# Tuning a minibinder against a protein tyrosine phosphatase

Target, a protein tyrosine phosphatase from Aquificaceae: MKLCFVSTRGNVRAAMAKSIFTKLSRIALLNIEVYSAGVQTEREVPQAVLDVLSEKGYPTQDLEPLDCSLVPYEKLDILITLSSEARDQCPYHINHKRREHWVLEEVKDLTDLRALRDLRDSIEKSVKEFLKISST

Starting binder, 79 residues: VDDIDDDIDDEMLILALKRLRSRIPNKKVRKIIQKVIDALERRRPPPKEDVLEIIRAFIRNRNDDDASELIKYLKRLVD

Folding the sequences together gives this model.
């Protein structure tokens, strides 16, 4: 099973979502290949993002996003968009496959660790809810 | 903010155990898994011998790398 998170730049919301989903899905005994992408891609993941992920033991490697043009959409089983720009600009549209939209607030000040922790915790909640629905 | 419990919450353990139960054909092991699920859903400590049996069954079925996070949390239940 293959899943892609898409955000505007891909390096904050989508990167966090990939990190959190990778760990929680493994705990839930799901073998899901996870991608992260941006529609206006920024490749470098801010250190503050990595720091708040590592505080809760989430993986910090392999989080650089793909550009949305490079995502293998025909191979995806699930696409999850995390911003209005991702929803509107992402070229993925396959009616017989699962597409979701999670409303996540952009963190404008990437030195604001409290905002980044709040974003992390919001993504955590959404991932846990997704994994609950996807189980039996 | 979630700073009450710095461990994996019981919700994720319950989810993992439900999926493990669906993979196990042995009715005795499935009943043990169900007892642990029921205890966690009621926020009660599951019987340590039942948790140990689940750990043994899961390790013997294989893939230590895929299961290392789950096993880590199960071991904490048995102290």

The target site is mostly helical. Its nonpolar residues L24, I27, A28, L29, L30 and L131 lie among charged ones, including K23, R26, K56, E124, K128 and K132.

All structures and outcomes here are computed, not measured, and real binding may differ. Each step makes a swap in the parent sequence, the best design so far. The starting binder cannot be placed reliably on the target.

## 1. D2F

Which is predicted to bind more tightly, D2F or the parent sequence?

Result: Neither. With aspartate or phenylalanine at this loop position, the binder's placement is uncertain. The swap is dropped.

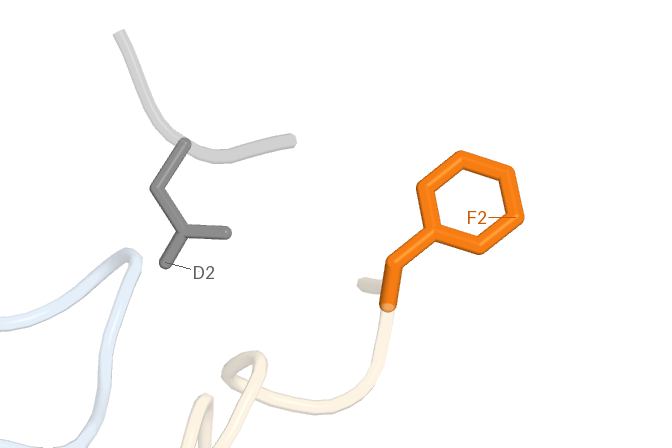
D2F, with the old binder overlaid on the new pose, the old side chain gray and the new orange; target residues, blue elsewhere, are too distant to appear. Here and below, any dashes link polar atoms that lie close in one sampled model; the discussion ignores those that don't recur across predictions.

## 2. F58L

What is the predicted effect of F58L on binding?

Result: Neutral. Leucine in helix 3 finds no lasting contact with the target, and the parent sequence stays.

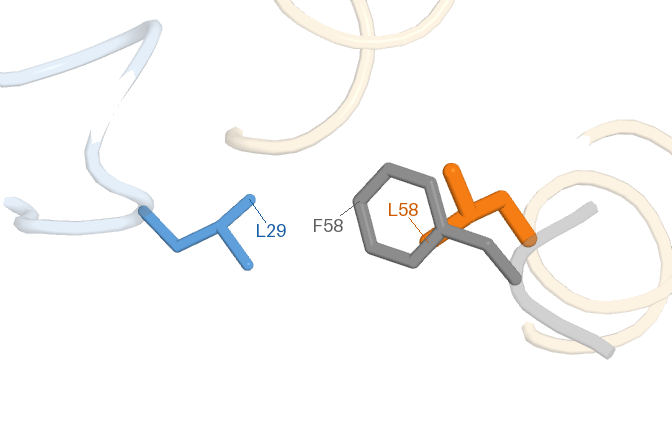
F58L beside target L29.

## 3. V1Q

Is predicted binding increased, decreased or unchanged by V1Q?

Result: Unchanged. The polar glutamine at the binder's tip has no consistent target partner, so valine stays.

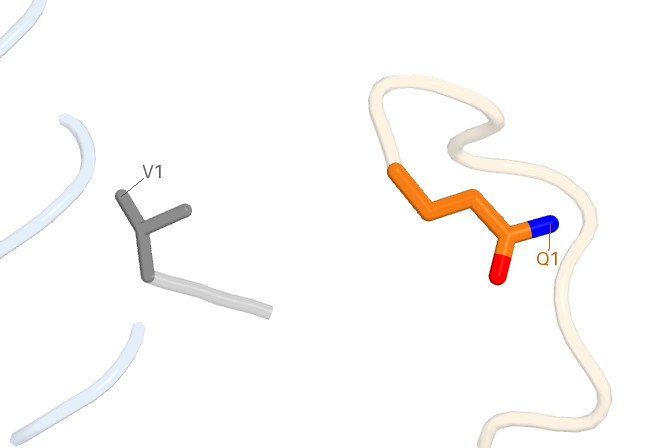
V1Q, old binder overlaid on the new pose, with no target residue nearby.

## 4. D2E

Is D2E expected to make the binder less effective?

Result: No, about equally effective. Lengthening this acidic loop residue leaves the placement unresolved, and the swap is dropped.

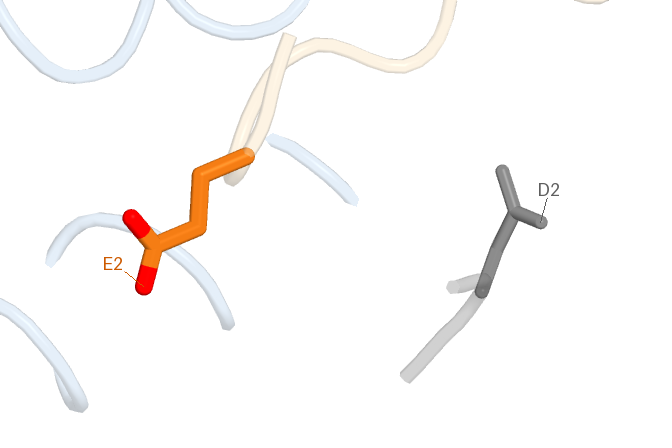
D2E, old binder overlaid on the new pose, with no target residue in range.

## 5. R23W

Does R23W or the parent sequence have the higher modelled affinity?

Result: They look equivalent. Trading a positive charge in helix 1 for a large aromatic group does not settle the binder. Arginine stays.

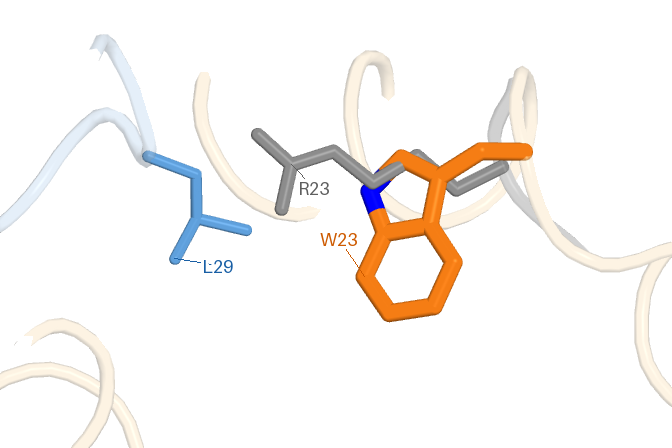
R23W beside target L29.

## 6. L15I

How does L15I affect predicted binding?

Result: Very favourably. The previously unplaced binder now has a defined position, with I15 in helix 1 resting against target L131 and K132. Isoleucine branches closer to the backbone than leucine, a shape that may better fit L131 and the hydrocarbon stem of K132. The swap is kept.

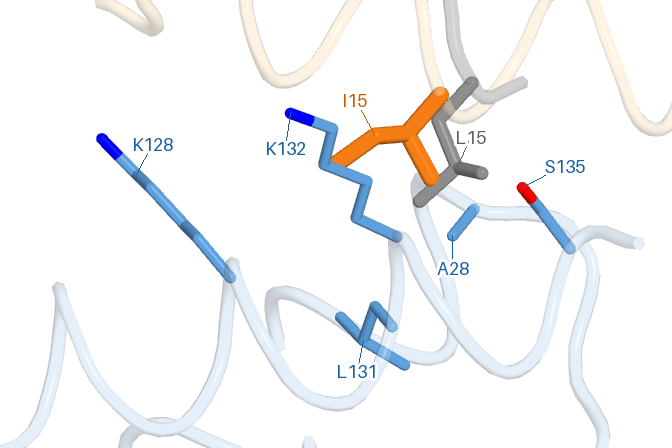
L15I among target A28, K128, L131, K132 and S135.

## 7. E69D

Does E69D raise, lower or preserve predicted affinity?

Result: It preserves it. E69 in helix 4 only grazes target K23 and I27, so little seems lost when the shorter aspartate falls out of reach. Glutamate stays.

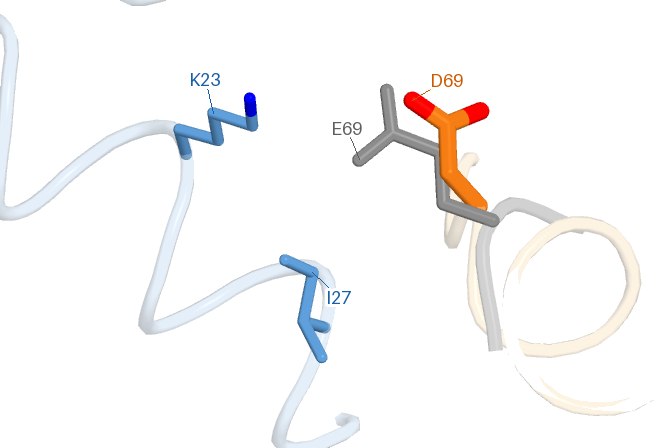
E69D near target K23 and I27.

## 8. E69M

Is E69M predicted to weaken binding?

Result: Yes. Methionine sits against target I27, which glutamate only brushes. Binder E11 gains contact with target K128, and binder R23 replaces L20 against target L29. The added packing may not repay losing an acid near target K23. The swap is dropped.

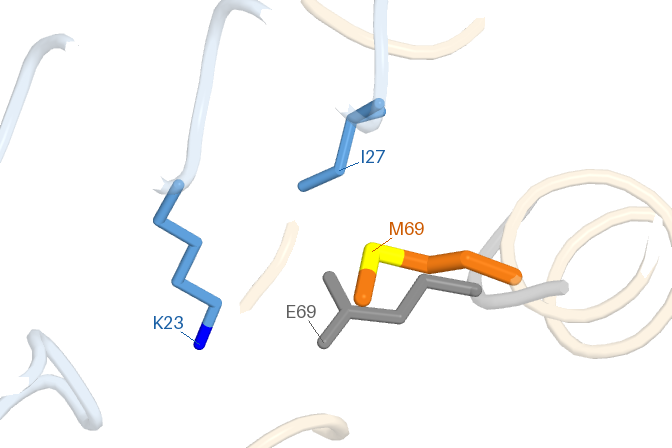
E69M near target K23 and I27.

## 9. A67Y

Which is computed to bind more tightly, A67Y or the parent sequence?

Result: The parent sequence, which stays. Tyrosine in helix 4 turns a glancing contact with target L29 into full packing, while binder F58 loses its contact there. The large ring may crowd this part of the interface.

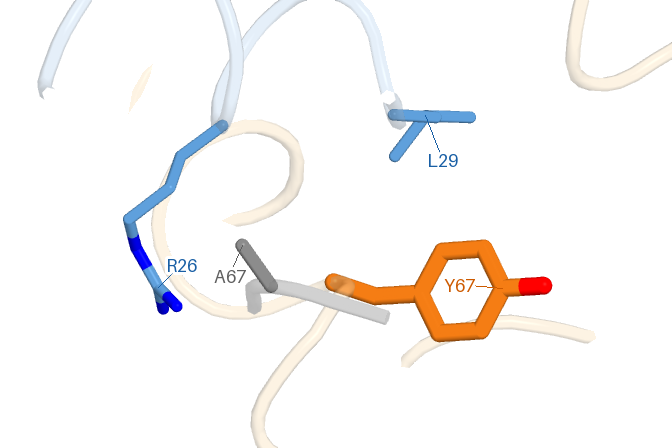
A67Y near target R26 and L29.

## 10. D9E

What does D9E do to predicted binding?

Result: It improves it. D9 in helix 1 forms a salt bridge with target K128, whereas E9 has no stable partner. The binder shifts: its I8 leaves target I27, and its I4 settles against target L24 and Y58 and forms a backbone-to-backbone hydrogen bond with target K56. This new anchor plausibly outweighs the lost bridge. E9 is carried forward.

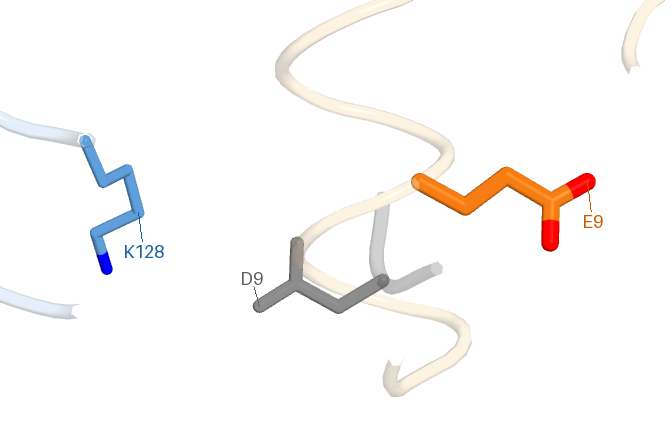
D9E beside target K128.

## 11. R62L

Is modelled binding increased, decreased or unchanged by R62L?

Result: Decreased. Neither residue at this loop position holds the target. Elsewhere, binder M12, L13 and D66 gain packing while F58 and Y73 lose some, which offers no clear explanation. Arginine stays.

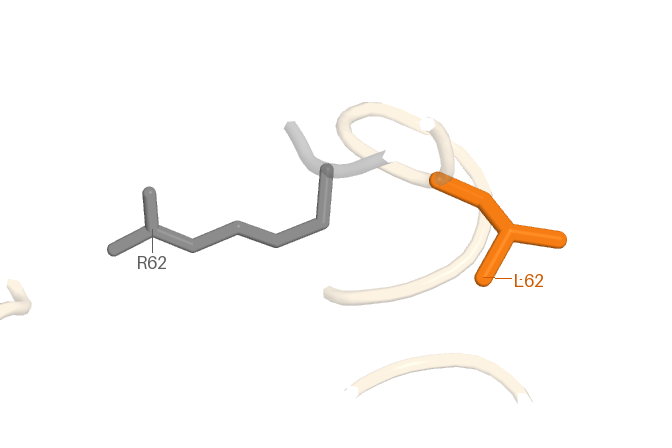
R62L, old binder overlaid on the new pose, with no target residue nearby.

## 12. R19K

Is R19K expected to make the binder less effective?

Result: No, about equally effective. Both basic residues reach from helix 1 to hydrogen-bond with the backbone of target L29, while packing moves from target L30 to L29. The retained bond may explain the tolerance, despite rearranged contacts elsewhere. Arginine stays.

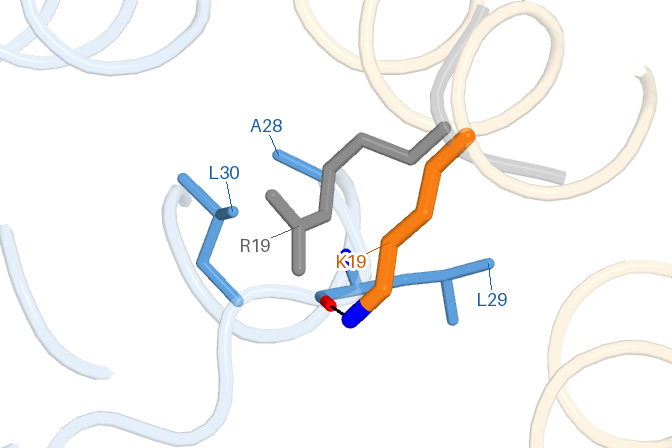
R19K near target A28, L29 and L30.

## 13. E69D

Which is predicted to bind more tightly, E69D or the current parent sequence?

Result: The parent sequence, by a wide margin. E69 now lies against target R26 and I27, which aspartate scarcely reaches. Binder R19 and A67 gain contacts, but I4 loses its hold on target L24, K56 and Y58. Length, unimportant in step 7, seems to matter in the shifted pose. The swap is dropped.

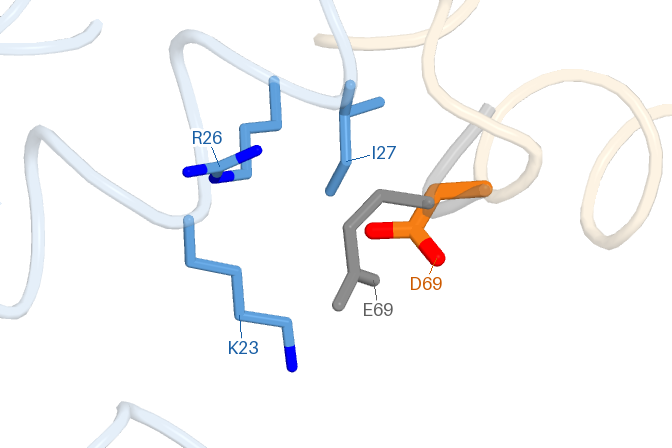
E69D near target K23, R26 and I27.

## 14. A16Y

What is the computed effect of A16Y on binding?

Result: Strongly unfavourable. A16 in helix 1 fits against target A28; with tyrosine, the binder can no longer be placed reliably. There is probably no room for the ring. Alanine stays.

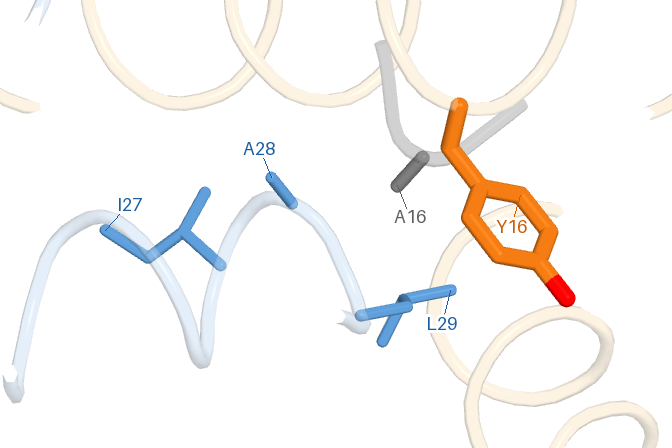
A16Y near target I27, A28 and L29.

## 15. L13I

Does L13I raise, lower or preserve predicted affinity?

Result: It lowers it sharply. Both residues in helix 1 merely skim target I27. Binder Y73 loses its hydrogen bond to target K23, but that happens harmlessly in step 12, so the contacts leave this drop unexplained. Leucine stays.

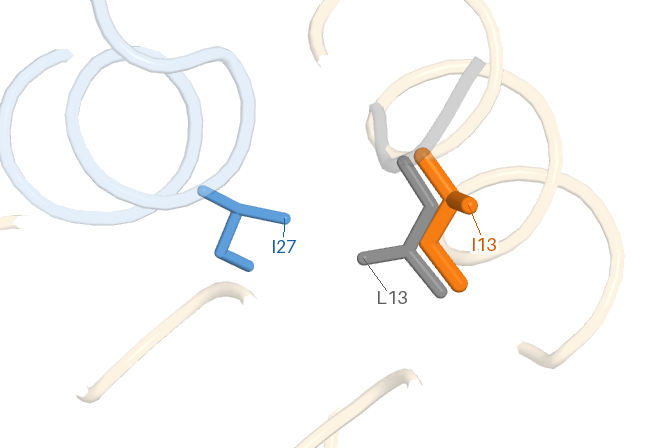
L13I beside target I27.

## 16. I8V

Is I8V predicted to weaken binding?

Result: No, binding looks much the same. Valine in helix 1 keeps isoleucine's contacts with target L24 and E124 and adds K128, while binder I4 and Y73 lose some packing. A smaller branched residue seems sufficient, but isoleucine stays.

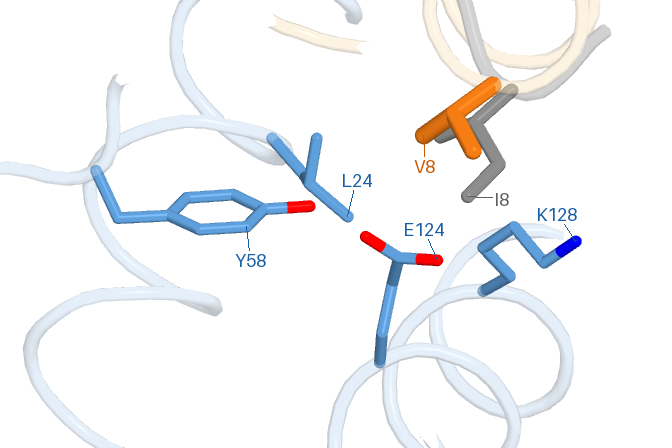
I8V among target L24, Y58, E124 and K128.

## 17. F58L

Does F58L or the current parent sequence have the higher modelled affinity?

Result: F58L does. Phenylalanine in helix 3 leans on target L29, while leucine makes no persistent contact, so direct contacts do not explain the gain. The swap, neutral in step 2, may help the helices settle once the binder is anchored. It is kept.

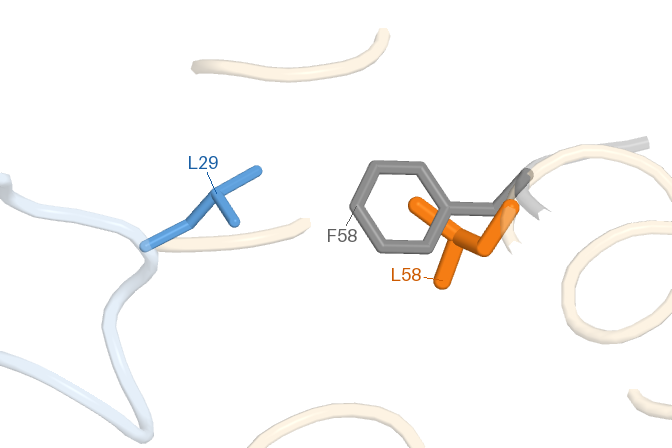
F58L beside target L29.

## 18. A16G

How does A16G affect predicted binding?

Result: Hardly at all. Glycine gives up alanine's packing against target A28 and only brushes I27, A28 and L29. New packing, of binder L13 on target I27 and binder R19 and R23 on target L29, may compensate. Alanine stays.

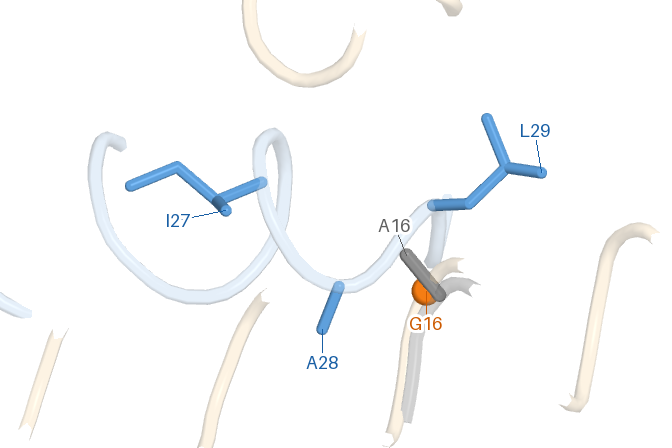
A16G near target I27, A28 and L29.

## What does this target want from a binder?

The best design, D9E+L15I+F58L, has a confidently modelled interface and is predicted to bind far better than the start: VDDIDDDIEDEMLIIALKRLRSRIPNKKVRKIIQKVIDALERRRPPPKEDVLEIIRALIRNRNDDDASELIKYLKRLVD

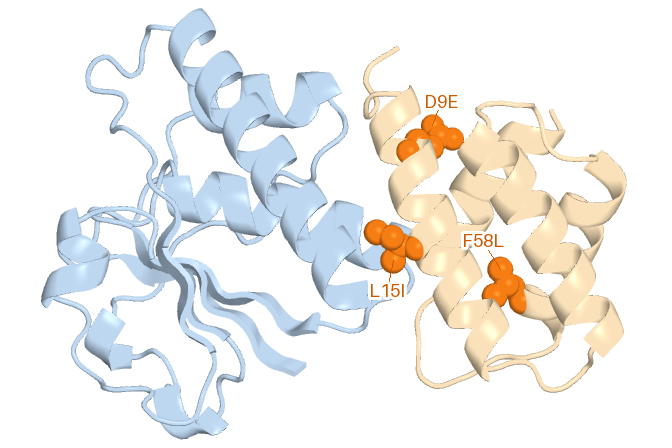
The final complex, target pale blue and binder pale orange, with side chains that differ from the start as orange spheres.

The predictions favour a nonpolar face on binder helix 1. I15, preferred over leucine, meets target A28, L131, K132 and S135, while binder I8 and M12 cover target L24 and K128. Valine also serves at position 8, and position 16 does best small.

In the model, binder I4 anchors the opening loop on target L24, K56 and Y58. Binder acids D3, D5 and E11 pair with target lysines, and arginine or lysine at 19 hydrogen-bonds to the backbone of target L29. From helix 4, binder E69, L70 and Y73 cover target K23, R26, I27 and L29.

The predictions disfavour tyrosine at binder positions 16 and 67, isoleucine at 13, leucine at 62, and methionine or, in the shifted pose, aspartate at 69. They favour E9 and L58 although neither holds the target, so even conservative swaps outside the contacts are best judged in the current parent sequence.